A binder at this site on a flavodoxin-like domain-containing protein faces mixed chemistry: a helix bearing both acidic and nonpolar side chains lies beside loops rich in serine, glycine and aromatic rings. Covering such a surface means displacing water from polar and nonpolar groups alike. All structures and binding outcomes here come from computation, not measurement.

Target sequence: MAKKTLILYYSWSGNTKKIAEKIKYEIPDSDLQEVTVADGTFDSDQYKTNDIALDQIQGTKEFPEAQMPTIDFNDYDLVLVGSPVWSGYPATPIKSLLEKMKDYKGEVASFFTSAGTNHKAYISHFKEWAAGLNVIGVARDDSEVQTWIK

Starting minibinder, 85 residues: QSAEDIEYFLRIVERAYNFDPEFRRELVEFLQGLFKEYLGIDFEFGEDEEDVEKLFSLAREVLEKNPEARREFLSRFGIDDFYNQ

Modelled complex:
Amino acid sequence: MAKKTLILYYSWSGNTKKIAEKIKYEIPDSDLQEVTVADGTFDSDQYKTNDIALDQIQGTKEFPEAQMPTIDFNDYDLVLVGSPVWSGYPATPIKSLLEKMKDYKGEVASFFTSAGTNHKAYISHFKEWAAGLNVIGVARDDSEVQTWIK
Amino acid sequence: QSAEDIEYFLRIVERAYNFDPEFRRELVEFLQGLFKEYLGIDFEFGEDEEDVEKLFSLAREVLEKNPEARREFLSRFGIDDFYNQ
Repeated sequence: MAKKTLILYYSWSGNTKKIAEKIKYEIPDSDLQEVTVADGTFDSDQYKTNDIALDQIQGTKEFPEAQMPTIDFNDYDLVLVGSPVWSGYPATPIKSLLEKMKDYKGEVASFFTSAGTNHKAYISHFKEWAAGLNVIGVARDDSEVQTWIK
Repeated sequence: QSAEDIEYFLRIVERAYNFDPEFRRELVEFLQGLFKEYLGIDFEFGEDEEDVEKLFSLAREVLEKNPEARREFLSRFGIDDFYNQ
């Protein structure tokens, strides 16, 4: 039985968007939805954006609201959550996205975009932010998508 | 890519190092590999202040002198939205 799949992602520079679109091509029956943030939340400079994100994680700034349409998540068997890796964390809009999913009962997996192959910190932090959800896997790019959808 | 960019970036990395044990572990392991590759040093890390100061001093040296190491480091421990193919 094929899983009805939703692909949600946040992308700062377009790299995660590219991978999300590749996954959509691999799962043509899936739905694809970008998550955005208010203009001015982050900077065009990577170092300033990194500082803003760390301020949010440390609690000196609020996490940004995840801008997206209202979704009935329980229409889906599997939700894939895509993010870049920001200093060992998911991008901070992902925390807000996961809070919108708090009542979702199906499966969750995360795909992260990174030049590195092993991000134990990302995996740990994603699972912490997704506490209460049924996380079945976390992997780089599209490397485990075929496993997750079976 | 400039010396000022490297100093700014290392300060950001040091922030994450100071509050995130998982980031700390990954960072130390990665830097030990860079030091061996670019400096020929088997750096042992005992987590005291002298070792932390030495860790970042050696990282600065490698990154200032080696553009390829700089690119690898930034792509892994900064905002890694660039390399994904």

Each round makes replacements in the template, the best binder so far, and is compared with it.

## Round 1: Y83→H

Binder Y83, in the tail, rests on target A115. With histidine, computed binding is about the same, and the template stays. H83 only grazes target Q46, suggesting that the original contact matters little.

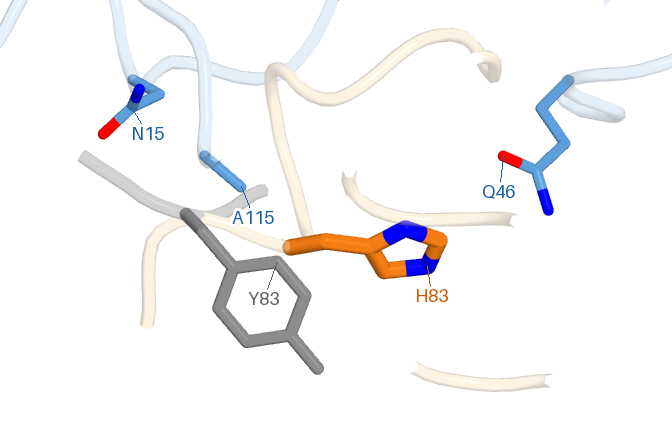
Y83→H near target N15, Q46 and A115, with the old side chain gray, the new one orange and target residues blue. Here and below, any dashes link polar atoms that lie close in one sampled model; the discussion ignores those that don't recur across predictions.

## Round 2: D80→Q, D81→Q, Q85→D

In the tail, D81 hydrogen-bonds to the backbone of target W12 and S13, while D80 brushes target V85 and A115, and Q85 target K18. The variant underperforms in silico and is dropped. Its pose is uncertain. Losing the D81 carboxylate is a plausible cause, though not isolated here.

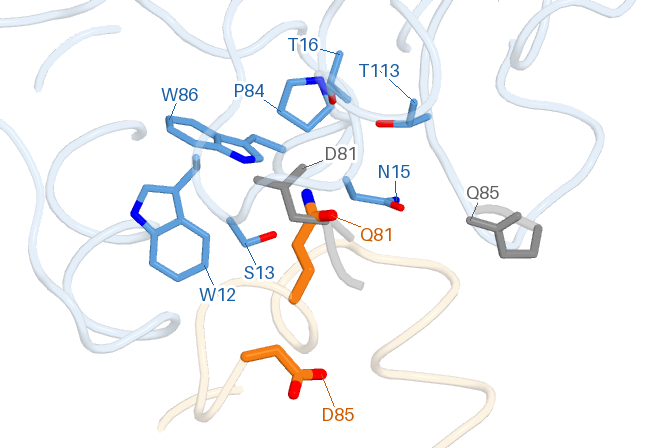
D81→Q and Q85→D overlaid on the template's pose, with target W12, S13 and N15.

## Round 3: E22→A

E22, on binder helix 2, lies against target A121. Alanine comes out level in the prediction and is not adopted. It scarcely reaches target H125, so the long acidic side chain appears dispensable.

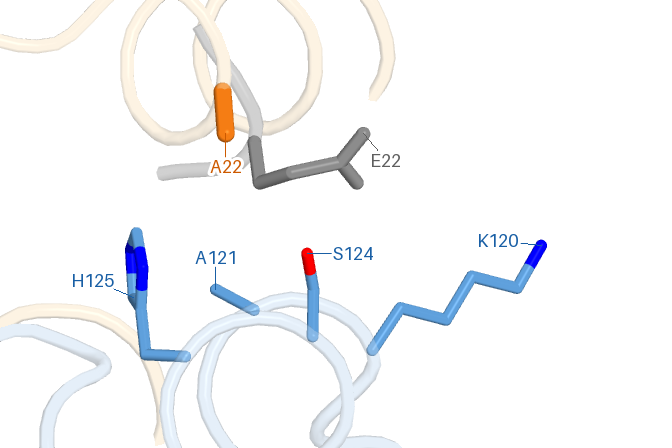
E22→A near target A121 and H125.

## Round 4: R76→E

R76, on binder helix 4, hydrogen-bonds to the backbone of target N118. Computed binding goes up with glutamate, giving a new template. E76 keeps a bond there and adds packing, while the backbone of binder F77 and G78 bonds to target S87. A better-seated loop may outweigh contacts lost elsewhere.

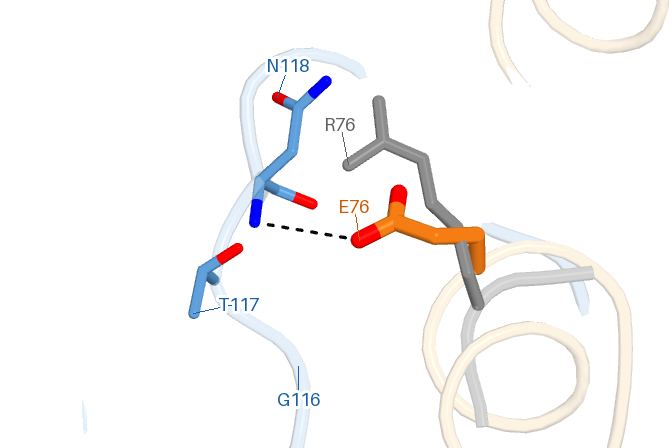
R76→E near target G116, T117 and N118, with the old binder overlaid on the new pose.

## Round 5: R15→E

R15, on binder helix 1, forms salt bridges with target D51 and D55, and also contacts L54 and Q58. The variant is predicted to bind far more weakly and is discarded. No reliable pose emerges, probably because glutamate repels the aspartates that arginine attracts.

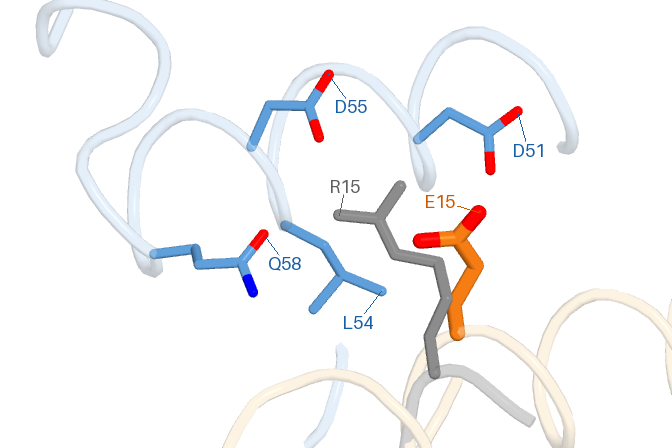
R15→E near target D51, L54, D55 and Q58.

## Round 6: A16→S

A16, on binder helix 1, has no consistent target contact. Serine comes out far ahead in the prediction and joins the template. It only skims target L54 and S87, but binder D5 and I12 now meet target Y47, and binder Y8 bonds to target D51. The helix may sit better; serine's own contacts do not explain so large a gain.

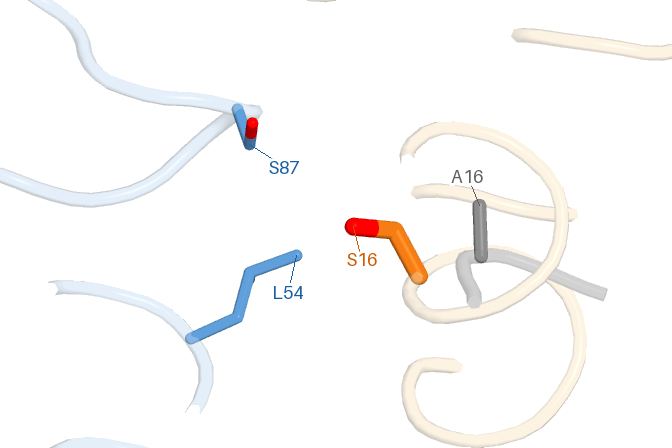
A16→S near target L54 and S87.

## Round 7: F19→M

F19, ending binder helix 1, leans on target I57 and Q58. With methionine, computed binding goes down sharply, so phenylalanine stays. M19 keeps both partners and adds target L54, leaving the drop unexplained locally, although binder S75 and D81 lose contacts farther away.

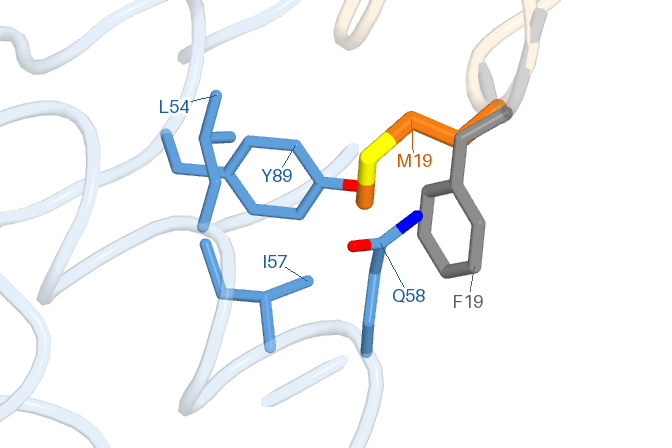
F19→M near target L54, I57 and Q58.

## Round 8: D20→S

D20, in the loop after binder helix 1, hydrogen-bonds to target H125. Serine is predicted to bind much worse and is rejected. It holds no steady contact, and binder Y8 and I12 lose contacts too. It probably lacks the reach and charge to engage the histidine.

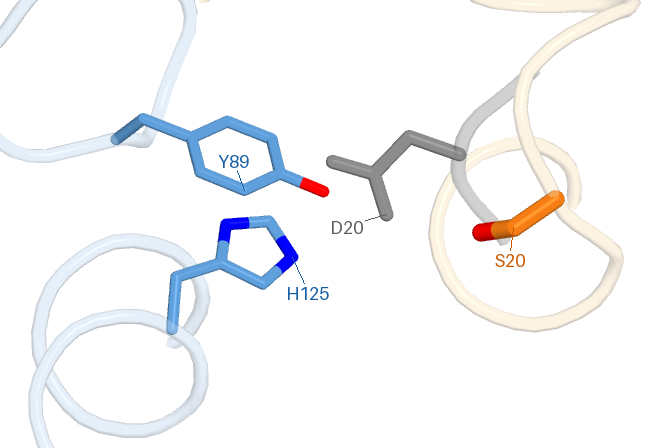
D20→S near target Y89 and H125.

## Round 9: I12→N

I12, on binder helix 1, nestles against target Y47, N50 and D51. Asparagine comes out behind in the prediction and is not kept. It hydrogen-bonds to N50 and D51 but leaves Y47. The new bonds may not repay the cost of stripping water from an amide.

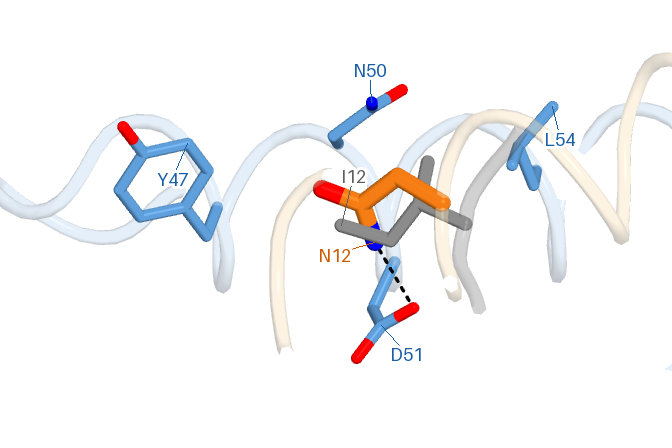
I12→N near target Y47, N50 and D51.

## Round 10: Y8→K

Y8, on binder helix 1, touches target Y47 and hydrogen-bonds to D51. Computed binding holds steady, and the template is unchanged. Lysine gives up the bond but still lies along Y47, suggesting that its carbon chain can stand in for the ring.

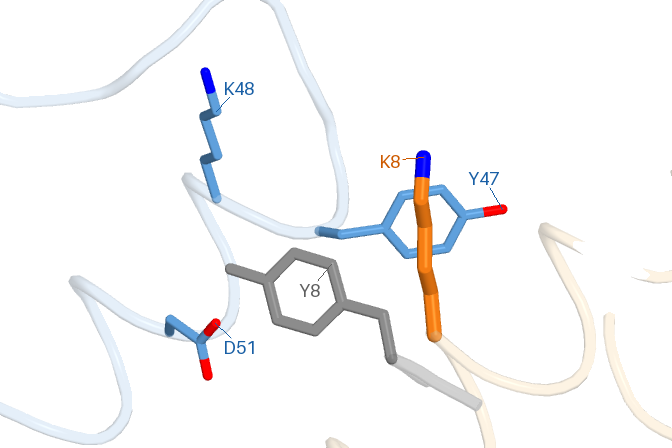
Y8→K near target Y47, K48 and D51.

## Round 11: Y83→F

Binder Y83 now contacts target N15, S114 and A115. Removing its hydroxyl makes little difference in silico, so tyrosine remains. F83 merely brushes A115, which again suggests a minor role for this position.

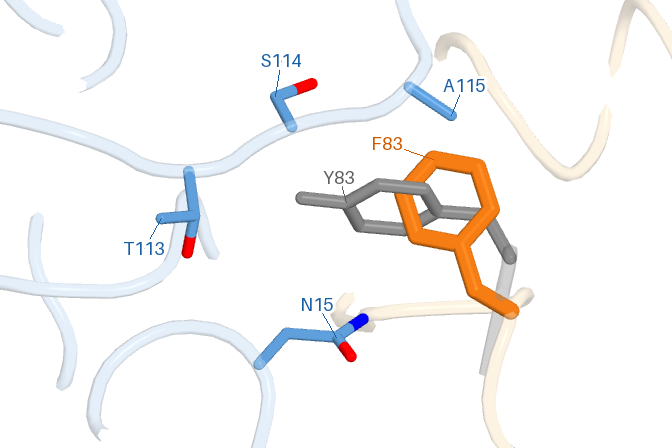
Y83→F near target N15, S114 and A115.

## Round 12: D81→F

Binder D81 sits against target W12 and hydrogen-bonds to S13 and N15 through both side chain and backbone. Phenylalanine underperforms heavily in silico and is discarded. The binder cannot be placed with confidence, plausibly because a bulky ring cannot replace a carboxylate in this polar loop.

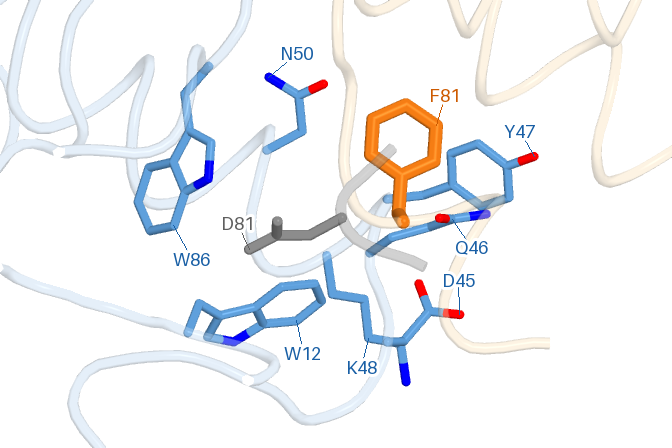
D81→F overlaid on the template's pose, with target W12, Q46, Y47 and W86.

## Round 13: I12→E

Glutamate replaces the binder isoleucine that meets target Y47, N50 and D51. Computed binding goes down steeply, and I12 stays. The pose is unresolved. Burying a polar group seems costly here, as with asparagine, and a negative charge beside D51 probably adds repulsion.

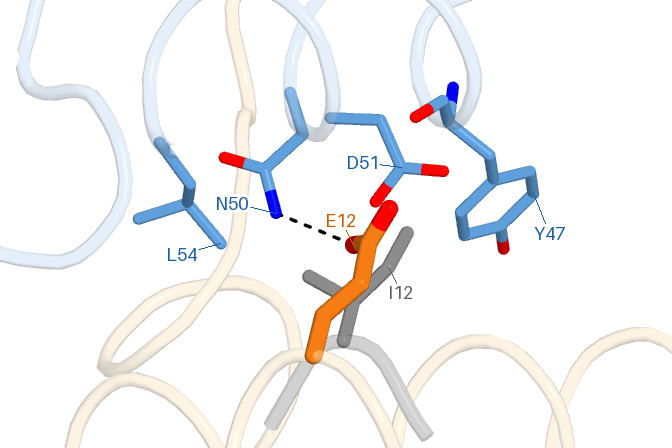
I12→E near target Y47, N50 and D51.

## Round 14: D5→N, R15→Y, Y83→I

Binder D5 touches target Y47, R15 pairs with target D51 and D55, and Y83 meets target N15, S114 and A115. The combination comes out far behind in the prediction and is dropped. It finds no dependable pose. Lost salt bridges would fit round 5, but the other replacements may contribute.

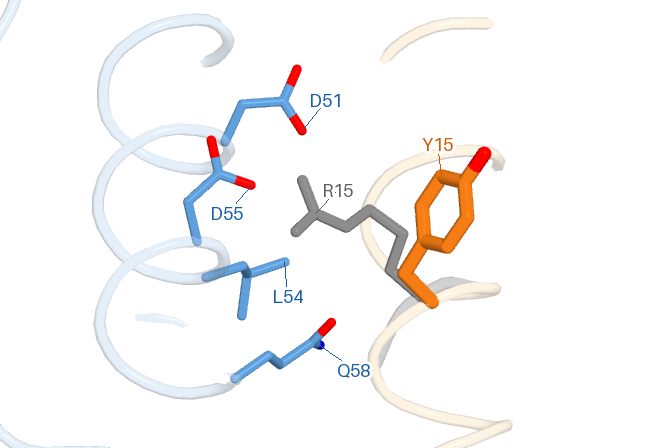
R15→Y overlaid on the template's pose, with target D51, L54 and D55.

## Round 15: E22→A, S75→R

Binder E22 rests on target A121, and S75, on helix 4, on target A115. This pair is predicted to bind more tightly and becomes the template. Both contacts persist; binder D20 gains target Y89 and binder D80 gains target Q46, while binder R11 loses its salt bridge. The earlier neutrality of E22→A hints at a role for R75, but that replacement is not tested alone.

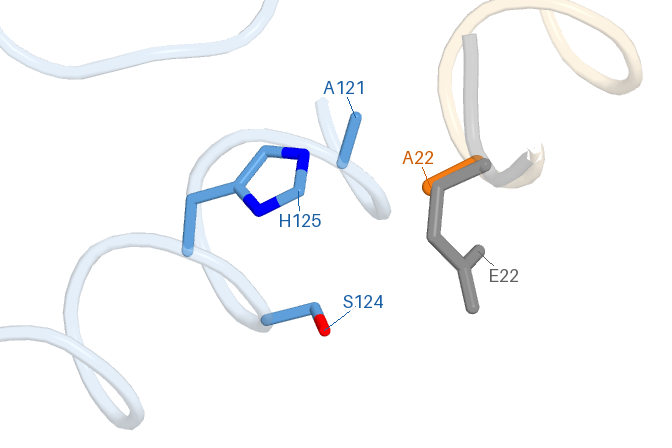
E22→A near target A121, S124 and H125.

## Round 16: Y8→K, F9→L, F19→L

Binder Y8 and F9 lie against target Y47, with Y8 also bonding to target D51, and F19 meets target I57 and Q58. The variant outperforms the template in silico and succeeds it. K8 and L9 retain Y47, L19 retains Q58, and binder S16 now hydrogen-bonds to target S87. Shedding rings may let the helix settle, though no single replacement can be credited.

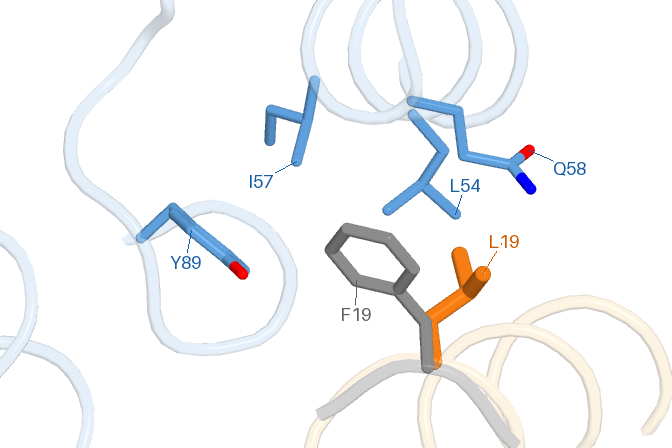
F19→L near target L54, I57 and Q58.

## Round 17: L9→I, I79→F

Binder L9 touches target Y47, while I79, in the tail, fits among target Q46, T49, N50 and W86. Computed binding goes down, and neither replacement is kept. I9 still meets Y47; F79 adds target W12 but loses a backbone hydrogen bond to Q46, as does binder D80. The ring may displace the tail, or β-branched isoleucine may suit helix 1 less well.

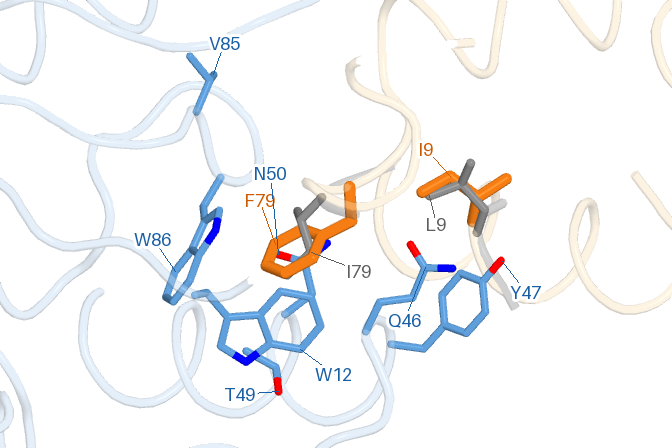
I79→F and L9→I with target W12, Q46, Y47 and W86.

## The resulting design

The round 16 template is the best overall, carrying Y8→K, F9→L, A16→S, F19→L, E22→A, S75→R and R76→E. It is predicted to bind far better than the start, with a confidently modelled interface.

Final sequence: QSAEDIEKLLRIVERSYNLDPAFRRELVEFLQGLFKEYLGIDFEFGEDEEDVEKLFSLAREVLEKNPEARREFLREFGIDDFYNQ

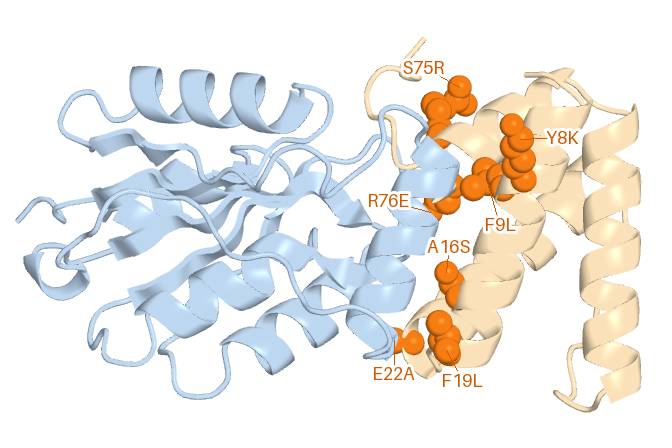
The final complex, with the target pale blue, the binder pale orange and side chains that differ from the start as orange spheres.

Along binder helix 1, the predictions favor arginine at 15 facing target D51 and D55, nonpolar isoleucine at 12 against target N50, and a small polar serine at 16 near target S87. In the binder's loops they favor aspartate at 20 for target H125 and at 81 for the target loop around S13 and N15. Glutamate is preferred to arginine at binder position 76, where it finally bonds to target T117.

Binder positions 8, 22 and 83 tolerate the replacements tried singly. Position 19 is more selective: methionine fares poorly, while leucine is accepted alongside other changes. Isoleucine is the safer choice at 79, though the evidence comes from a paired replacement. The predictions argue against acidic side chains facing the target's aspartates, polar residues at 12, a shortened side chain at 20 and a bulky ring at 81.